Nanobody variants against an HPt domain-containing protein

The target was an HPt domain-containing protein from unclassified Desulfobacteraceae.

Target sequence: MNLRKLSKNLGLEEEEYLELFELFVESSMEDLNKLWFAIDIASTEKVARIAHSLKGASLNLGLNEFEEIAKAIAKTARNGQLEKTAQLAKTLQEKLDNAVGC

Starting nanobody, numbered sequentially along the chain: QVQLVESGGGLVQAGGSLRLSCAASGSTFSKLRLGWYRQAPGKQREVVATSWYTYPLEYADSVKGRFTISRDNDKNTVDLQMNNLKPEDTADYYCRAQDFSSSSGDADYWGQGTQVTVSS

Structure prediction before any mutation:
């Protein structure tokens, strides 16, 4: 993650960007909790809705990698590929965990 | 490397209450996504309730307001309090733990199950 570039693109100090990023990670982990439940009940509509929210939040912070994973989650869910959707959700979660320094 | 043992199942009258408990051993308990699932005779297993970290608890629509999942990190247990039980709740109930901290894949653990029978 290039903190200096990301913060500059939003017109923020690095510390201000980090605060938004931490809120993004917390919100995204809550969305992942809902996403896993939506996968458990096989609701492709709920999966796609949650993935769309994750994609938008990622885009707002310039986080291209997170955005692309969220986009793929929505696509695979709409195609009925929930096993692949779960693999992508796990990847997103691992990247969020690493980003928090866990 | 997580082991799960359910208890608390039994026979109960409709309208009654029952509390299921799942004891977990192994892995870091507080990081596990924990859940209760059920399978009625002739039906597919379905999610009942899940608990993960401090995130909002999730429930199947059919049990909302009647069932409460809770976890005790000191005892390494996850419980399911079932109130206002209905014959439709009759099923084998399974505890599940998912460990997403594994770098090599899903660590997905299931208990042996405990039977709940709700008589009318």
């Amino acid at each position: 993650m290039n903190l200096r570039k990301l913060s500059k693109n939003l017109g923020l100090e690095e510390e201000e960007y980090l605060e938004l990023f931490e809120l993004f990670v917390e919100s995204s982990m809550e969305d992942l909790n809902k996403l896993w439940f939506a996968i458990d009940i096989a609701s492709t509509e709920k999966v796609a809705r949650i993935a769309h929210s994750l994609k938008g939040a990622s885009l707002n912070l310039g986080l291209n990698e997170f955005e692309e994973i969220a986009k793929a989650i929505a696509k695979t869910a709409r195609n009925g590929q929930l096993e692949k959707t779960a693999q992508l959700a796990k990847t997103l979660q691992e990247k969020l965990d690493n980003a928090v320094g866990c | 490397q997580v082991q799960l043992v359910e208890s608390g199942g039994g026979l109960v009258q409709a309208g009654g209450s029952l509390r299921l408990s799942c004891a977990a051993s192994g892995s870091t308990f507080s990081k596990l996504r924990l859940g209760w699932y059920r399978q009625a005779p002739g039906k597919q297993r379905e999610v009942v309730a899940t608990s993960w970290y401090t995130y909002p608890l999730e429930y199947a629509d059919s049990v909302k307001g009647r069932f409460t999942i809770s976890r005790d990190n000191d005892k390494n247990t996850v419980d399911l309090q079932m109130n206002n039980l209905k014959p439709e709740d009759t099923a084998d109930y399974y505890c599940r733990a998912q460990d997403f901290s594994s770098s090599s894949g899903d660590a997905d653990y299931w208990g042996q199950g405990t039977q709940v029978t709700v008589s009318s």

Nothing here was measured; every structure and outcome is a computed prediction.

1. Y55->V replaced a CDR2 tyrosine that lay against target M29, E30 and N33. Computationally, the variant bound far less well than the parent sequence. It had no reliable pose, perhaps because the short valine could not reach that helical surface from the starting loop.

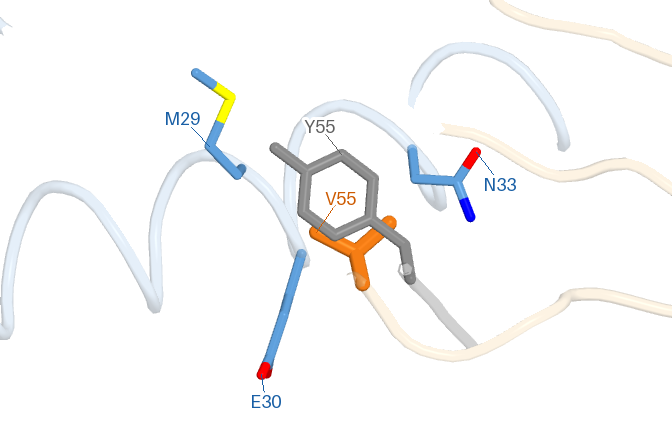
Y55->V beside target M29, E30 and N33, with the old side chain gray, the new one orange and target residues blue. Each close-up shows one of several predicted models, with close polar atoms joined by dashes; the text follows the consensus of the predictions, so the two can differ.

2. Y59->M changed a CDR2 residue that only grazed target F37. The variant was predicted to bind more weakly than the parent sequence. Its placement became uncertain, which so marginal a contact does not explain.

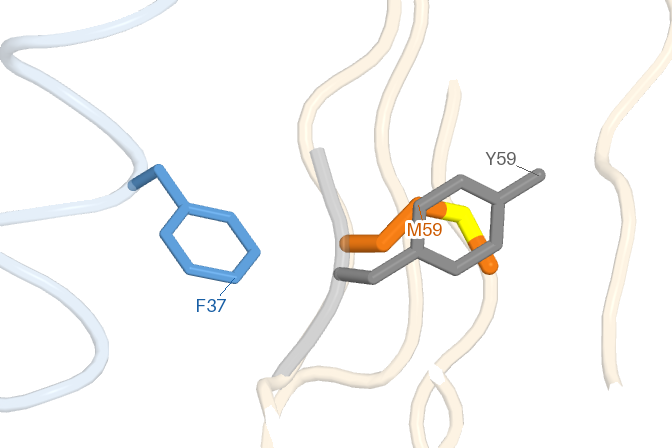
Y59->M near target F37.

3. R33->M + F100->S altered two residues flanking target W36. In CDR1, R33 also formed a salt bridge with target D40; in CDR3, F100 also met target Q93. Together they greatly weakened the predicted association. No dependable pose remained, and losing either the charge or the ring could have been responsible.

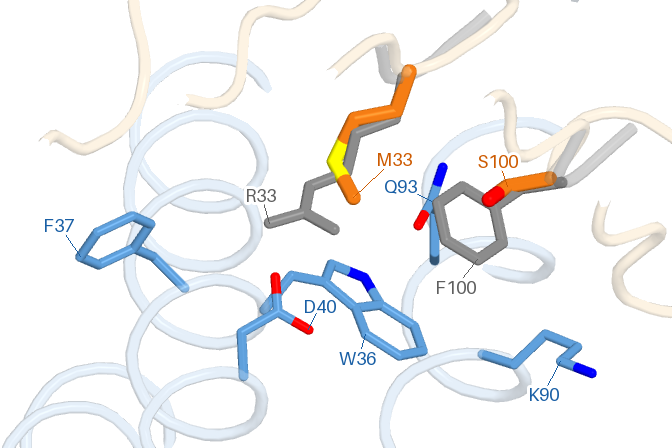
R33->M + F100->S overlaid on the parent's pose, with target W36, F37, D40, K90 and Q93.

4. Y55->R returned to the tyrosine covering target M29, E30 and N33. The modelled binding compared very poorly with that of the parent sequence. No convincing pose emerged, despite the nearby glutamate, suggesting that this site preferred nonpolar packing to a flexible, charged side chain.

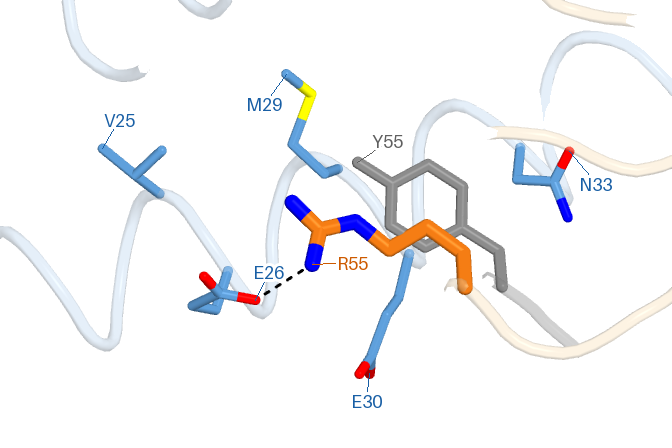
Y55->R with target V25, E26, M29, E30 and N33.

5. E58->Y replaced a CDR2 glutamate resting on target F37. The variant was expected to bind much more weakly than the parent sequence. It could not be placed reliably; there may have been no room for another ring beside that phenylalanine.

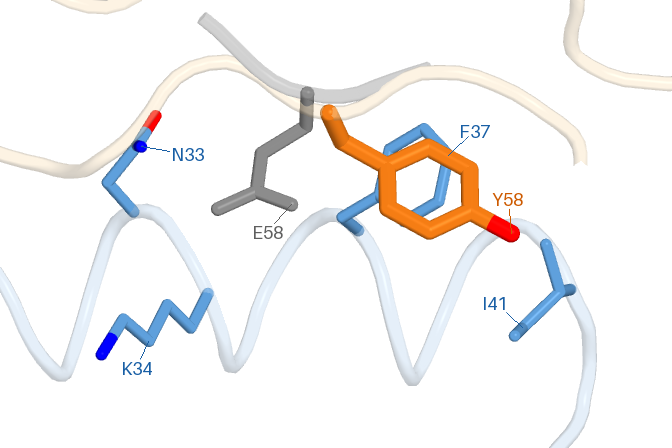
E58->Y overlaid on the parent's pose, with target N33, K34, F37 and I41.

6. R33->G + P56->V removed the arginine contacting target W36 and D40, and a CDR2 proline whose backbone hydrogen-bonded to target N33. The predicted association fell sharply, leaving no trustworthy pose. Losing the salt bridge was a plausible cause, though valine could also have disturbed the loop.

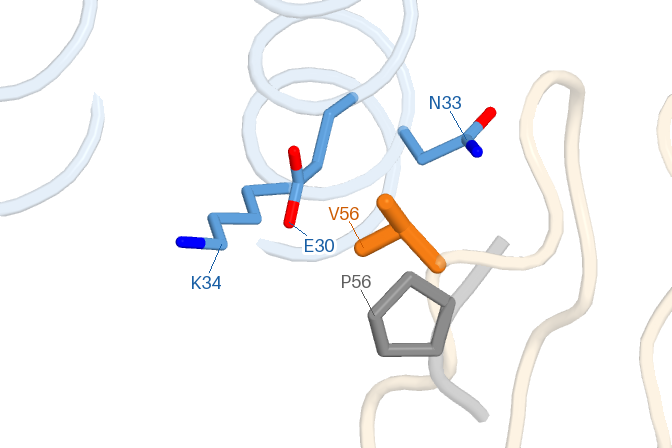
P56->V with target E30, N33 and K34.

7. W52->L + P56->S changed that proline and a CDR2 tryptophan packed against target L32, N33, W36 and Q93. Computationally, the pair bound better than the parent sequence and was carried forward. L52 touched only target L32 and N33, while S56 kept the backbone bond and added one to the backbone of target E30. Binder R33 and T50 gained hydrogen bonds to target N33, and binder Y55 lost contact with it. The smaller side chain and more pliable backbone may have let the loop settle, but neither change was tested alone.

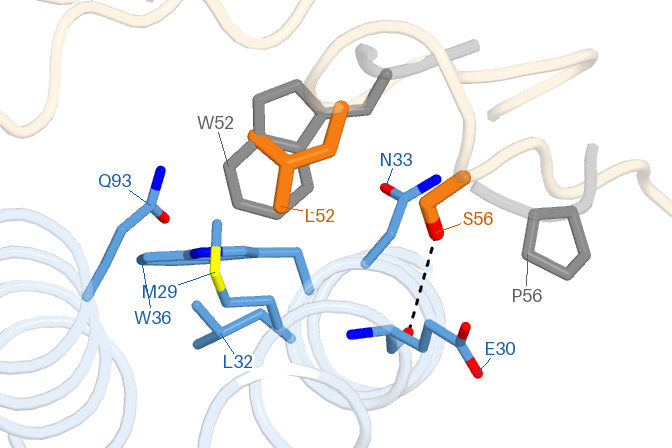
W52->L + P56->S with target M29, E30, L32, N33, W36 and Q93.

8. Y53->W enlarged a CDR2 residue that lay on target M29 and hydrogen-bonded to target D97. The variant and the parent sequence were predicted to bind about equally, so the parent stayed. Tryptophan packed against target M29, D97 and V100, perhaps offsetting the loss of that hydrogen bond and of a salt bridge from binder E58 to target K34.

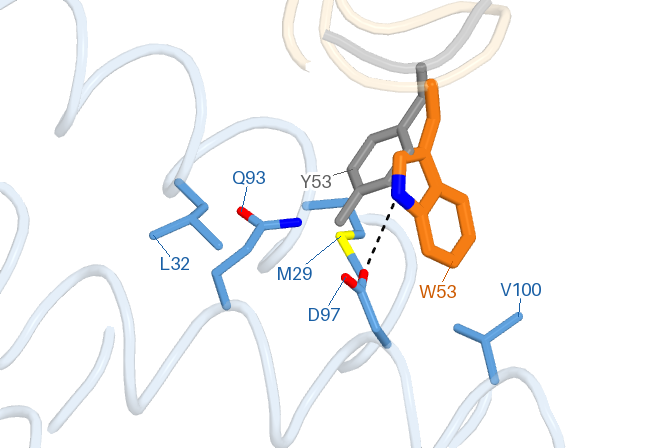
Y53->W with target M29, L32, Q93, D97 and V100.

9. Y53->E + F100->V replaced the same tyrosine and the phenylalanine then touching target W36, K90 and Q93. The predicted association was essentially unaltered, and neither change was kept. E53 put a like charge near target D97, V100 still reached target W36 and Q93, and binder E58 lost its salt bridge. A new hydrogen bond from binder S56 to the backbone of target M29 may have compensated.

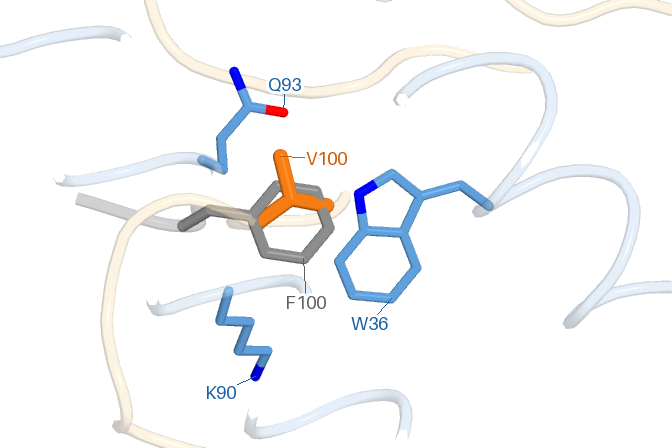
F100->V with target W36, K90 and Q93.

10. Y55->L + A107->G changed a tyrosine that now only brushed target M29 and E30, and a CDR3 alanine with no persistent contact. The modelled binding far surpassed that of the parent sequence, and both were adopted. L55 made no lasting contact and G107 merely skimmed target K90. However, binder Y53 gained a hydrogen bond to target Q93 and the backbone of binder D106 gained one to target K90, while binder T50 lost its backbone bond to target N33. The benefit was probably indirect, through loop repositioning, and could not be assigned to either change.

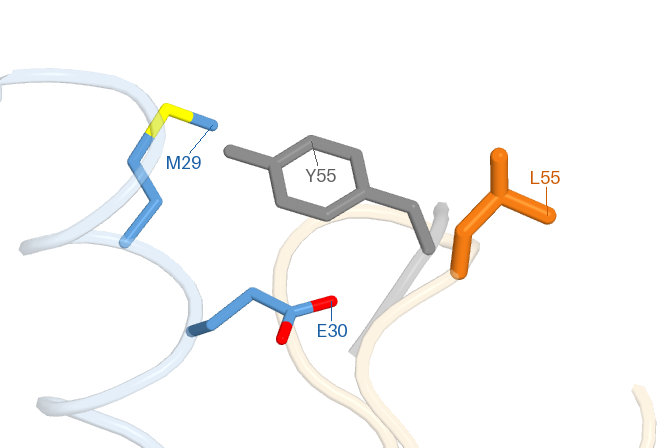
Y55->L with target M29 and E30.

11. R33->Q + L52->F altered the arginine contacting target N33, W36 and D40, and the leucine against target L32 and N33. The variant was predicted to bind far more weakly than the parent sequence. Its pose was unreliable. Glutamine could not form the salt bridge, and phenylalanine may have fitted poorly, although the starting design had accommodated tryptophan there.

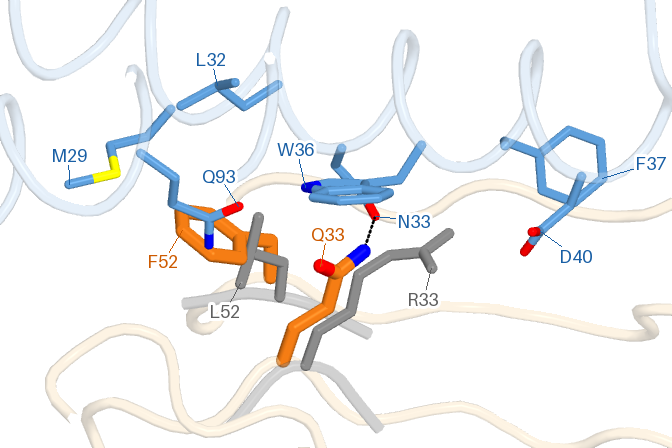
R33->Q + L52->F with target M29, L32, N33, W36, F37, D40 and Q93.

12. L57->P replaced a CDR2 leucine in glancing contact with target N33. It strengthened the predicted association and entered the parent sequence. Proline made no stable contact itself, but binder T50 now packed on target F37, and binder L55 on target M29 and E30. Binder R33 and T50 gave up hydrogen bonds to target N33, and binder L52 left target L32. Proline probably held the loop in a better-fitting shape.

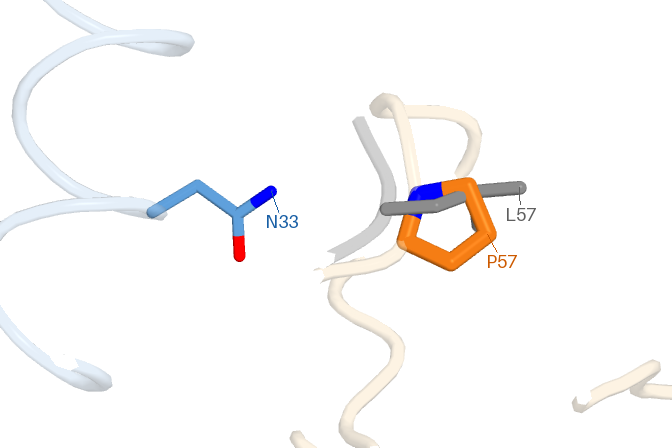
L57->P near target N33.

13. E58->Q neutralized a glutamate that lay against target K34 and F37 and paired with the lysine's charge. Computationally, the variant improved on the parent sequence and replaced it. Glutamine kept both packing contacts without the salt bridge. That ion pair may not have repaid the cost of stripping water from a carboxylate beside an aromatic ring.

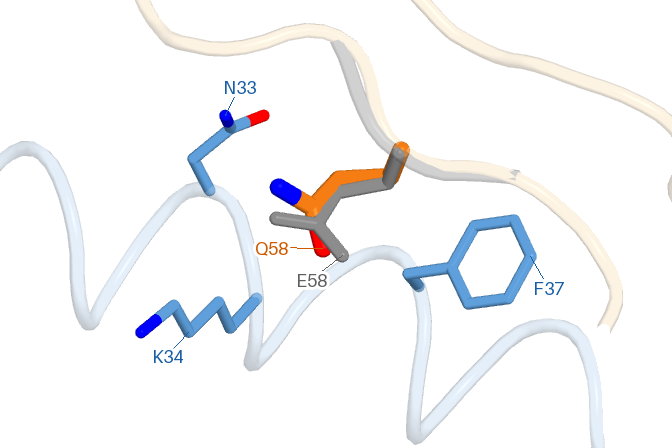
E58->Q with target N33, K34 and F37.

14. L55->V + S56->H changed the leucine now covering target M29, E30 and N33, and the serine hydrogen-bonded to the latter two. The variant was expected to bind more weakly than the parent sequence. Both positions kept their contacts, and histidine added packing on target E30. Elsewhere, the contacts of binder R33 and T50 with target N33 and of binder L52 with target L32 returned, while binder T50 left target F37. This partial reversal of the shift seen with proline may explain the decline, though either change could have caused it.

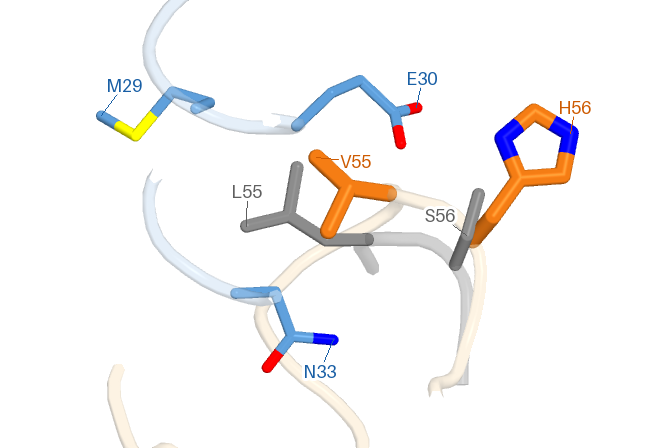
L55->V + S56->H with target M29, E30 and N33.

15. R96->S removed a CDR3 salt bridge to target D40. The predicted association hardly moved, and the parent sequence was retained. Serine made no regular contact; binder Y53 lost its bond to target Q93, and binder L55 its packing on target E30. Binder R33 and Y37 still engaged the aspartate, which probably made this arginine dispensable.

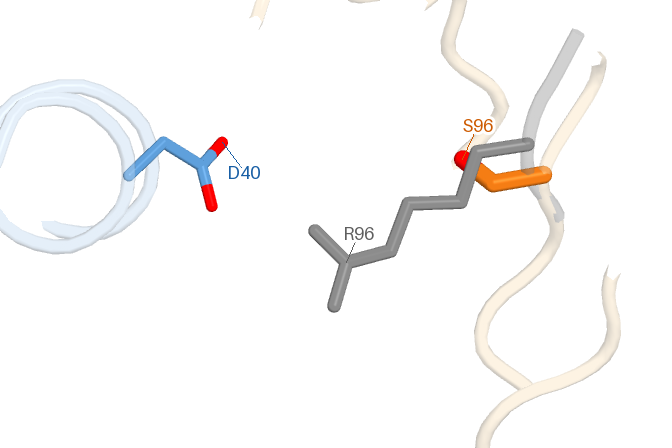
R96->S near target D40.

16. T50->W + S104->T changed a CDR2 threonine packed on target F37 and a CDR3 serine just brushing target K90. The modelled binding fell far below that of the parent sequence. No credible pose was found. Crowding by tryptophan seemed the likelier cause, but the changes were not separated.

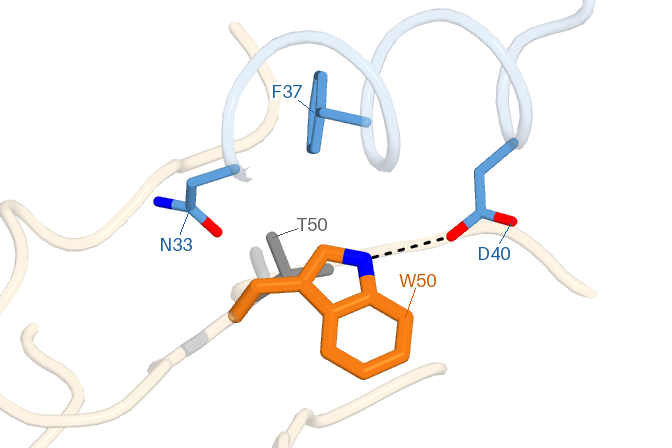
T50->W with target N33, F37 and D40.

The best design came from variant 13 and carried W52->L + Y55->L + P56->S + L57->P + E58->Q + A107->G. It had a confidently modelled interface and was predicted to bind far better than the starting nanobody.

Final sequence: QVQLVESGGGLVQAGGSLRLSCAASGSTFSKLRLGWYRQAPGKQREVVATSLYTLSPQYADSVKGRFTISRDNDKNTVDLQMNNLKPEDTADYYCRAQDFSSSSGDGDYWGQGTQVTVSS

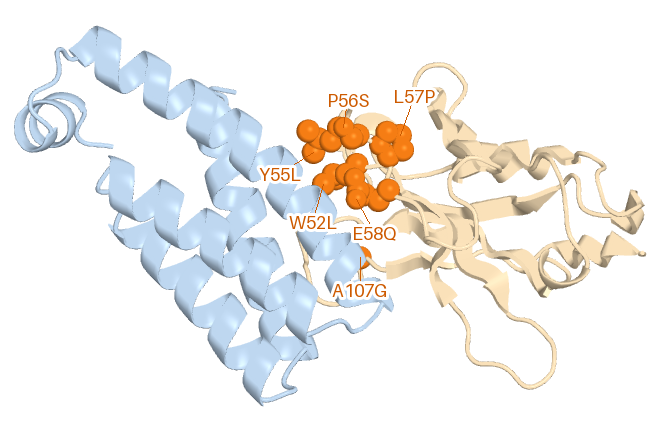
The final complex, with the target pale blue, the binder pale orange and side chains differing from the start as orange spheres.

The predictions favored a binder that covered the helical face bearing target W36 and F37 and satisfied target D40. Binder R33 served both the tryptophan and the aspartate, and every variant lacking it fared badly, though each carried a second change. Framework Y37 and V47 contacted the same region but were never varied. Binder R96 was expendable, and valine was tolerated at binder position 100 in one paired change.

In CDR2, the predictions favored moderate size and a well-set backbone: leucines at 52 and 55 against the target M29 to N33 stretch, serine at 56 for hydrogen bonds, proline at 57, and compact T50 and neutral Q58 beside target F37. Position 53 was permissive, and glycine at 107 in CDR3 accompanied the largest gain. They disfavored bulky rings near target F37, valine or arginine at binder position 55, and methionine in place of binder Y59.